# Designing a minibinder against a Bacillales L,D-transpeptidase domain

The lone cysteine of the target, an L,D-TPase catalytic domain-containing protein from Bacillales, lies in a loop at a site rich in tyrosines and basic residues. The binder is a helical protein of 80 residues.

Target sequence: MFALLLIFLLPSGAHAASGQKLDSKYTRYAQFIVIDKSSNKLMYYEKGKLIKSFSVATGKKPSYTPEGLFKIHEKVKNRPYYKERIKGGDPRNPLGARWLGINVKINGKASYAYAIHGTNNPGSIGKYVSAGCIRMHNKDVIWLYDRVKMSTPVLIQK

Starting binder: QEEKLTEEETLYLAFHLYFAYRYNLREGNEEKAKFLEELYNLNNQGKFGKESFEKIKKILKKYITEEQFEEMKEEDKFIG

Predicted starting complex, target first:
């Protein structure tokens, strides 16, 4: 009944999670997203606790995916792709299963050209290949979509 | 009981409902935006037939003008 020595081999303060700490000024938000362009990772937090991390694709050049503090302002399942006249849910649709629009501002005005979204090209994930959006595997963006609420903060950083 | 929509008709509703949704979301018309999103999802699920198609075409005027729809289309060309 007294396995105290074995318990001391398990450090009580150590966790398997890597050191992706959320800046303390953001820990009060119920939900918070960080997109780290240097690692092509998206981190999802609840009340400052890292819940899950995902591989993403970001802009082909650093300037394509703007840095800053934004928020989710649009949520759509199976968004249509007007540029190529492709309906939502079609395997050819490059936006994939979910669209989480973010309020990037261009000249002080919200743009609707930027989002965290799925993909029809999973081989692109982890690469610098988009025109600015943040791509996720469809299973990952579905998971995120099902949790995040409108106005959830999104920090895009270098 | 309704005859199913063609692919072209389904695509017509998809873009009109989506751009009406986006427009009303921008304008802060949350109830209108939620209603349009529900219609959009039903259209993607193949739930509408010819009778519903005609009804939806008529009510779209309450949610977005032709000018506003064209503006939304032009903006959408810039998606990454």
């Amino acid at each position: 009944m007294f396995a105290l020595l074995l318990i001391f081999l398990l450090p009580s303060g150590a966790h398997a999670a890597s050191g992706q700490k959320l800046d303390s000024k953001y820990t009060r938000y119920a939900q918070f997203i960080v997109i780290d362009k240097s690692s092509n990772k998206l981190m999802y937090y609840e009340k400052g606790k890292l819940i899950k991390s995902f591989s993403v694709a970001t802009g082909k050049k650093p300037s394509y995916t703007p840095e800053g503090l934004f928020k989710i302002h649009e949520k759509v399942k199976n968004r249509p792709y007007y540029k190529e006249r492709i309906k939502g849910g079609d395997p050819r649709n490059p936006l994939g299963a979910r669209w989480l629009g973010i309020n990037v501002k261009i000249n002080g005005k919200a743009s609707y050209a930027y989002a965290i979204h799925g993909t029809n090209n999973p081989g692109s994930i982890g690469k610098y290949v988009s025109a600015g959006c943040i791509r996720m595997h469809n299973k990952d963006v579905i998971w995120l979509y099902d949790r995040v609420k409108m106005s959830t903060p999104v920090l895009i950083q270098k | 009981q309704e005859e199913k929509l063609t692919e072209e008709e389904t695509l017509y509703l998809a873009f009109h409902l989506y751009f009406a949704y986006r427009y009303n979301l921008r304008e802060g018309n949350e109830e209108k935006a939620k209603f349009l999103e529900e219609l959009y999802n039903l259209n993607n699920q193949g739930k509408f037939g010819k009778e519903s198609f005609e009804k939806i075409k008529k009510i779209l005027k309450k949610y977005i003008t032709e000018e506003q729809f064209e503006e939304m289309k032009e903006e959408d060309k810039f998606i990454g």

All structures and binding effects here are model predictions, and experiments might show something different.

At the start, the binder's helix 1 lies along the target stretch from E74 to K87 and also reaches target Y112. Helix 2 meets target N78 and P80, helix 4 meets target R79 and Y82, and the terminal loop touches target W99. Each design makes replacements in the reference, the best binder so far, which is initially the starting sequence.

## 1. L11P/Y21K

What happens when helix 1 takes both L11P and Y21K?

The design is a far poorer predicted binder. Binder L11 rested against target R85 and K87, whereas proline keeps no lasting contact and may distort the helix. K21 forms a salt bridge with target E74, but gives up tyrosine's contact with target V76 and hydrogen bond to the K75 backbone. Either replacement could be responsible.

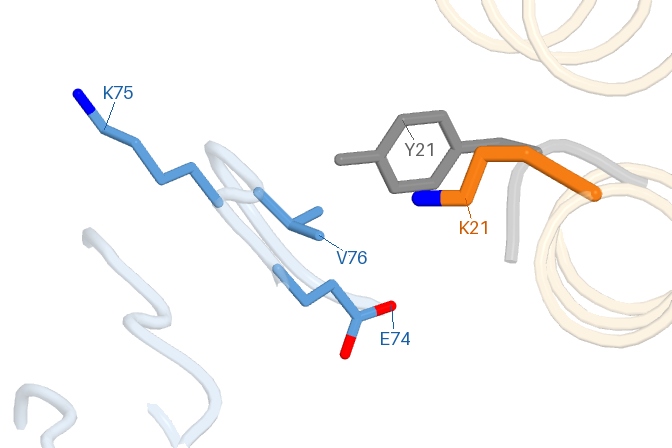
Y21K beside target E74, K75 and V76, with the old side chain gray, the new one orange and target residues blue. Throughout, dashed lines are the polar contacts of just the one model drawn; the text follows the consensus of the predictions, so the two can differ.

## 2. F19P

How does F19P, in the middle of helix 1, fare?

It scores below the reference. Phenylalanine lay against target Y82, which proline hardly reaches. Along the same helix, binder F15 loses target Y81 and binder Y21 loses its bond to the target K75 backbone. Proline lacks the amide hydrogen a helix uses, so it may unsettle these neighbours.

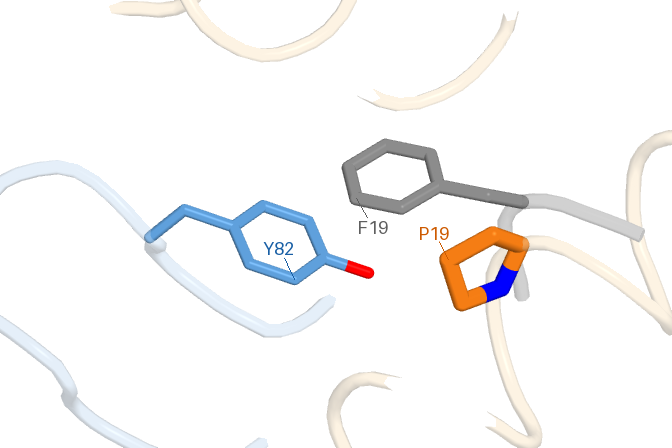
F19P shown with target Y82.

## 3. R26M

What does R26M do near the end of helix 1?

It makes a better predicted binder, which becomes the reference. Both side chains lean on target Y112. Elsewhere, binder E75 gains a hydrogen bond to that tyrosine's backbone, while binder R22 loses its salt bridge with target E74. Methionine plausibly suits the aromatic ring while removing a positive charge near a basic surface.

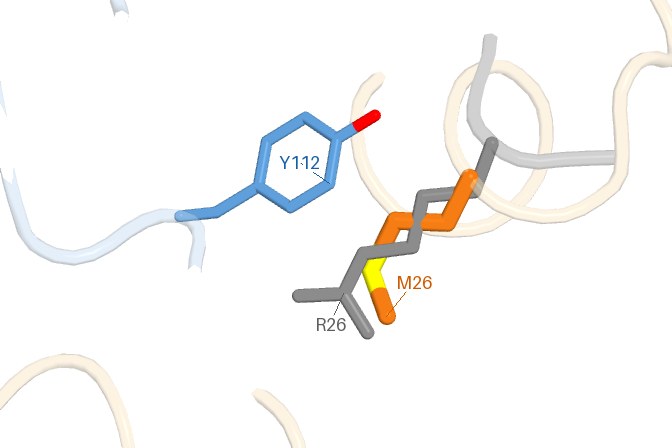
R26M next to target Y112.

## 4. L11Q/M26F

With methionine in place, how does L11Q/M26F in helix 1 compare?

It scores far below the reference. Binder L11 covered target R85, I86 and K87, while glutamine offers only a hydrogen bond to the R85 backbone. F26 keeps target Y112 and adds H73 and E74. Losing the nonpolar contact at position 11 may outweigh that gain, although the bulky ring could carry its own cost.

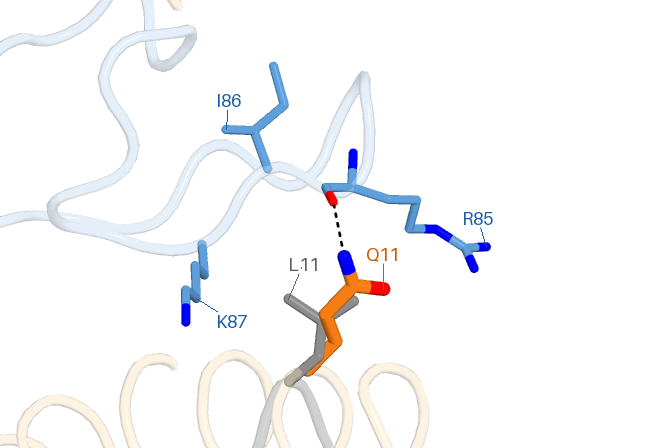
L11Q with target R85, I86 and K87.

## 5. F15D/I79L

What follows from F15D in helix 1 together with I79L in the terminal loop?

By the model, this design is much less likely to bind. Binder F15 nestled among target P80, Y81, Y82 and R85, and aspartate retains only Y82. Leucine keeps isoleucine's contacts with target Y81, L95 and W99, trading R79 for A113. Swapping a ring for a short, charged group seems the larger disturbance, though neither replacement is tested alone.

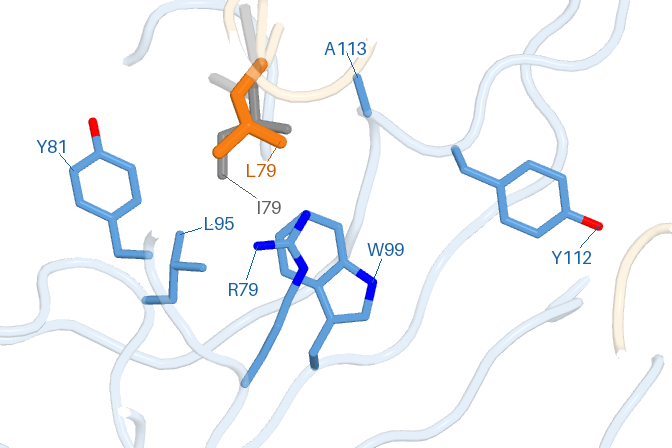
I79L among target R79, Y81, L95, W99 and A113.

## 6. F15Y

F15Y adds a hydroxyl to the same helix 1 ring. What is its effect?

The result is a far poorer predicted binder. Tyrosine stays against target P80 and Y82 and hydrogen-bonds to the Y81 backbone, but no longer packs against Y81 or R85. Accommodating the hydroxyl may shift the ring, and the new bond may not repay the cost of taking a polar group out of water.

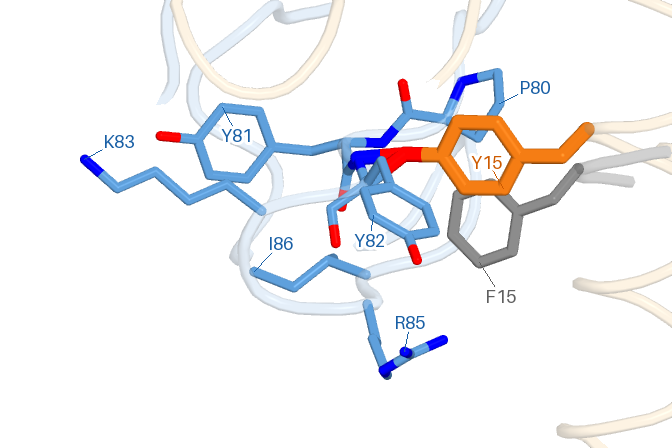
F15Y with target P80, Y81, Y82 and R85.

## 7. F15Y/G80W

What if F15Y comes with G80W at the binder's last position?

The pair scores far below the reference. Y15 now keeps all of phenylalanine's partners and bonds to the backbone of target Y81, R85 and I86. Tryptophan reaches target Y81, P94, H117 and R135, but glycine's backbone bond to target A131 disappears. The richer contacts do not explain the drop, though F15Y alone already causes a large one.

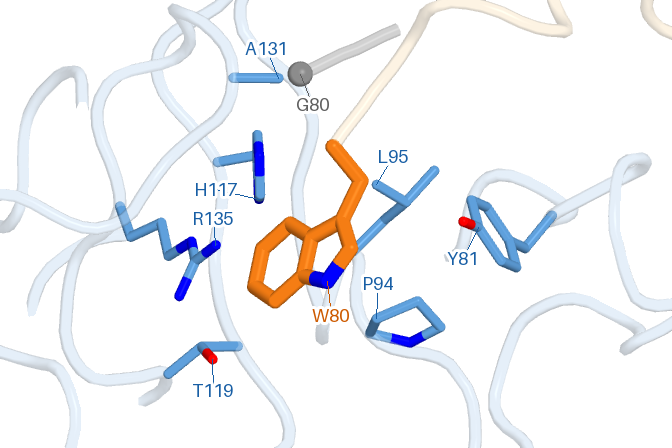
G80W amid target Y81, P94, H117, A131 and R135.

## 8. F19M/G80K

How do F19M in helix 1 and G80K at the terminus perform together?

They score about level with the reference, which is retained. Methionine preserves phenylalanine's contact with target Y82. Where glycine bonded only to target A131, the K80 backbone bonds to the backbones of target A113, A131, G132 and the cysteine, C133. Binder E75 meanwhile loses its bond to target Y112. Both replacements may be neutral, or their effects may cancel.

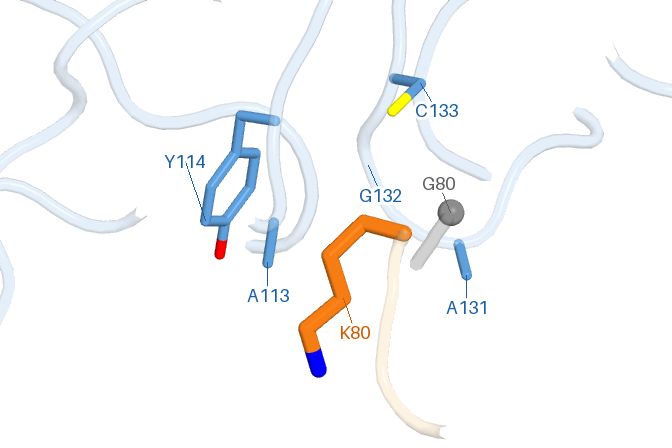
G80K beside target A113, Y114, A131, G132 and C133.

## 9. D76N

What comes of turning an acid into its amide with D76N in helix 4?

The design is much less likely to bind, by the model. Aspartate's salt bridge with target R79 becomes an ordinary hydrogen bond, and binder E75 lets go of the target Y112 backbone. Since the two side chains are nearly the same size, the missing negative charge is the likely cause.

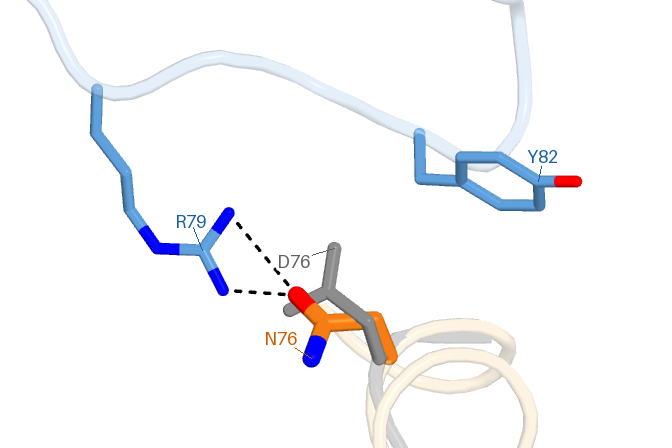
D76N with target R79 and Y82.

## 10. R22N/Y40R

Where does a design with R22N in helix 1 and Y40R in helix 2 stand?

It scores far below the reference. N22 keeps target Y112, hydrogen-bonds to E74 and removes a positive charge near target R79. R40 bonds to the target K77 backbone, abandoning tyrosine's bond to the N78 backbone and its packing against N78 and P80. That lost packing may matter, but the effects of the two replacements cannot be separated.

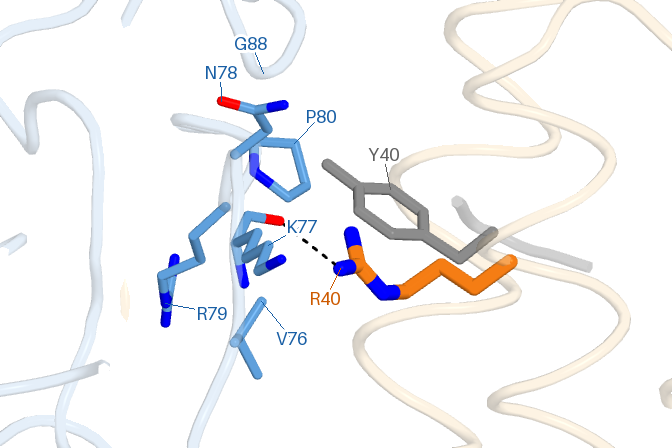
Y40R alongside target K77, N78 and P80.

## 11. E37Q

Does E37Q in helix 2 change the prediction?

The design is about as likely to bind, by the model, and the reference stays. Glutamate only grazed target K75 and Y145. Glutamine hydrogen-bonds to the K75 backbone, while binder Y18 loses its packing against target E74. A peripheral hydrogen bond may be worth little when water can provide the same thing.

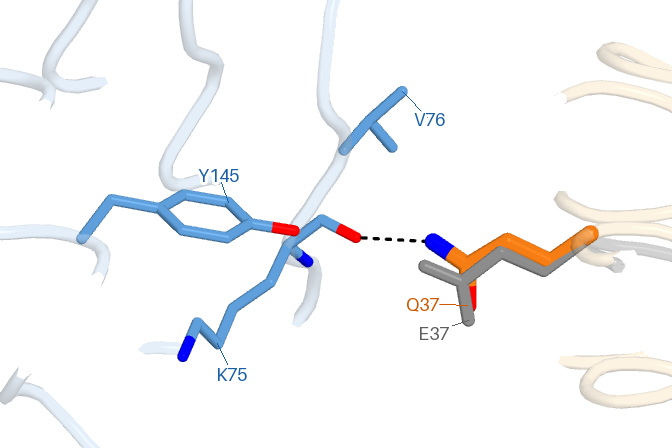
E37Q near target K75, V76 and Y145.

## 12. E37K

And what of E37K, which reverses the charge at that position?

It gives a poorer predicted binder. Lysine also bonds to the target K75 backbone, but binder Y21 loses its own bond there. Because removing the negative charge made little difference, the penalty may come from placing a positive one near the target's lysines, or from disturbing Y21.

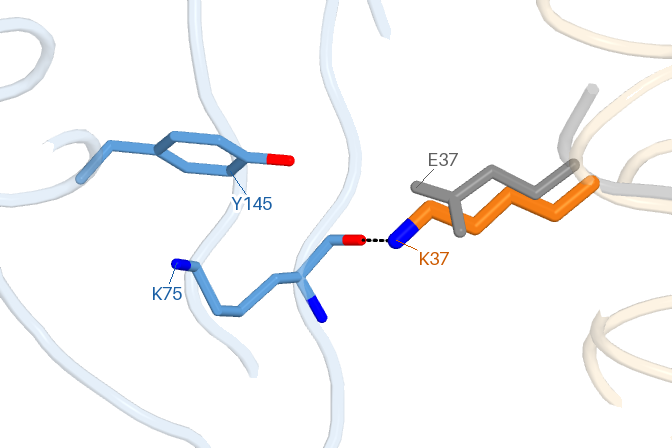
E37K near target K75 and Y145.

## 13. D76S/I79L

How does D76S in helix 4 combine with I79L in the terminal loop?

The combination scores below the reference. Serine scarcely reaches target R79, so the salt bridge is gone. Leucine holds target W99 but loses R79, Y81 and L95, and binder G80 loses its backbone bond to target A131. This again suggests a role for the charge at binder position 76, though the contacts leave unclear why the drop is smaller than with D76N.

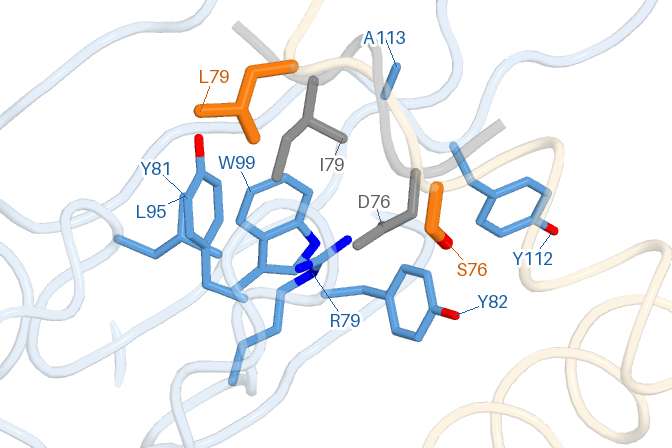
I79L and D76S with target R79, Y81, L95 and W99.

## 14. A14I/L25Q

What is the outcome of A14I/L25Q, both in helix 1?

It is a much poorer predicted binder. Isoleucine presses on target P80 and K87, where alanine only brushed P80. Glutamine largely withdraws from target E74, which leucine lay against, and binder Y21 loses its hold on target K75 and V76. Either extra bulk at position 14 or lost packing at position 25 could shift the helix.

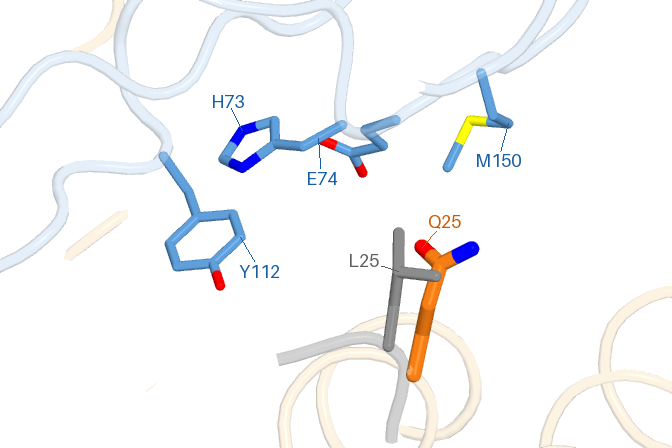
L25Q with target H73, E74, Y112 and M150.

## 15. F15Q

How does the binder respond to F15Q in helix 1?

The design scores far below the reference. Of the ring's partners, target P80, Y81, Y82 and R85, glutamine keeps only Y82. Binder L11 loses target K87 and binder Y18 loses target P80, and a new salt bridge from binder E8 to target R85 does not compensate. Together with the tyrosine and aspartate designs, this suggests that position 15 needs a wholly nonpolar ring.

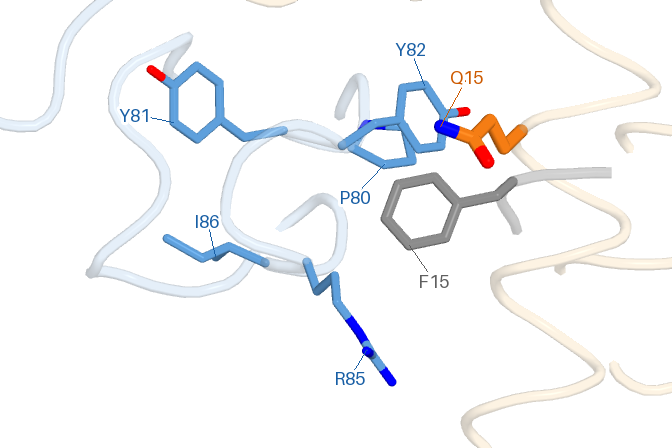
F15Q among target P80, Y81, Y82 and R85.

## 16. L11E

What happens when L11E puts an acid early in helix 1?

By the model, the design is less likely to bind. Glutamate keeps contact with target R85 and forms a salt bridge with it, but loses leucine's contacts with target I86 and K87. The charge pair appears to be worth less than broader nonpolar packing along this loop.

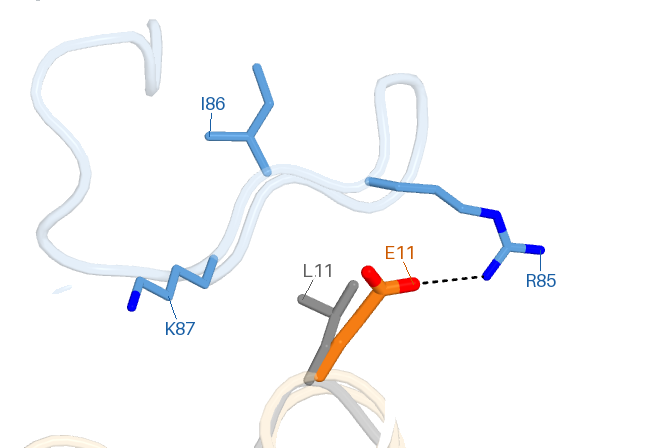
L11E beside target R85, I86 and K87.

## 17. M26I/Y40H

What do M26I in helix 1 and Y40H in helix 2 do together?

The design scores above the reference and takes its place. Isoleucine maintains methionine's contact with target Y112. Histidine leaves target N78 and P80 to rest on V76 and bond to the K77 backbone. Binder R22 regains its salt bridge with target E74, while binder E75 loses its bond to target Y112. Arginine at position 40 also bonded to K77, so that bond is no guarantee of improvement. The compact ring or the branched isoleucine may fit better, but neither can be credited alone.

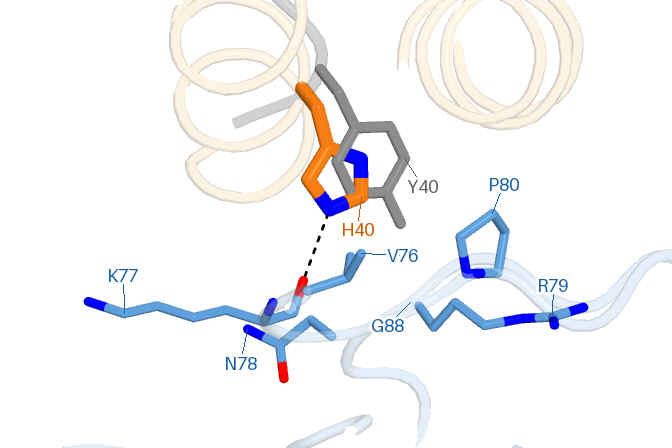
Y40H with target V76, K77, N78 and P80.

## 18. Y21F

On this new reference, what does removing a hydroxyl from helix 1 with Y21F do?

It gives a comparable predicted binder, and tyrosine is kept. Phenylalanine cannot hydrogen-bond to the target K75 backbone and only skims target V76, while binder H40 gains a bond to the target N78 backbone. The hydroxyl seems dispensable here, or the new bond offsets its loss.

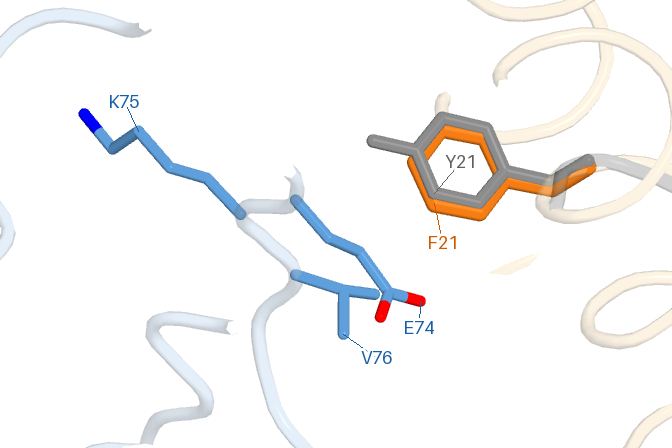
Y21F beside target E74, K75 and V76.

## What the target wants

The best design overall is design 17, a better predicted binder than the start, from which it differs by R26I/Y40H.

Final binder: QEEKLTEEETLYLAFHLYFAYRYNLIEGNEEKAKFLEELHNLNNQGKFGKESFEKIKKILKKYITEEQFEEMKEEDKFIG

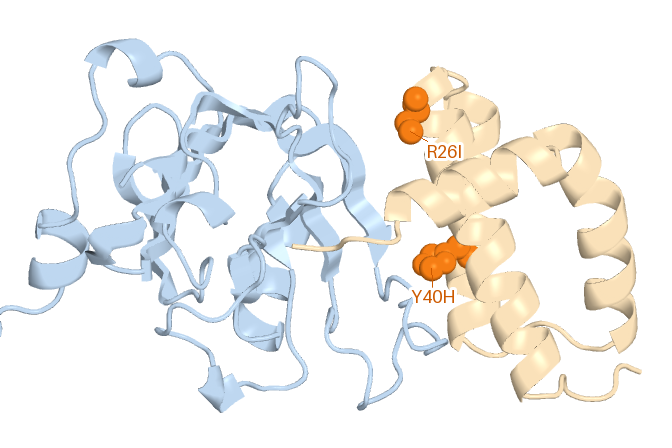
The whole final complex, with the target pale blue, the binder pale orange and the side chains changed by R26I/Y40H as orange spheres.

The predictions favor a largely nonpolar face on binder helix 1. Its clearest requirement is phenylalanine at position 15, against target P80, Y81, Y82 and R85. They also favor leucine at binder position 11 beside target I86 and K87, a sizeable nonpolar residue at 19 against target Y82, and methionine or isoleucine at 26 against target Y112. Binder Y18 hydrogen-bonds to target E74 and R79, although no replacement tests its importance.

Beyond that helix, they favor aspartate at binder position 76, paired with target R79. Histidine at binder position 40 suits target V76 and K77, at least in company with I26. In the terminal loop, binder I79 lies against target Y81, L95 and W99, and the backbone of binder G80 bonds to the loop carrying target C133.

The predictions argue against proline in helix 1, polar groups at binder positions 11 and 15, lysine at 37 and loss of the charge at 76. They generally favor keeping close nonpolar packing over trading it for an extra hydrogen bond or salt bridge.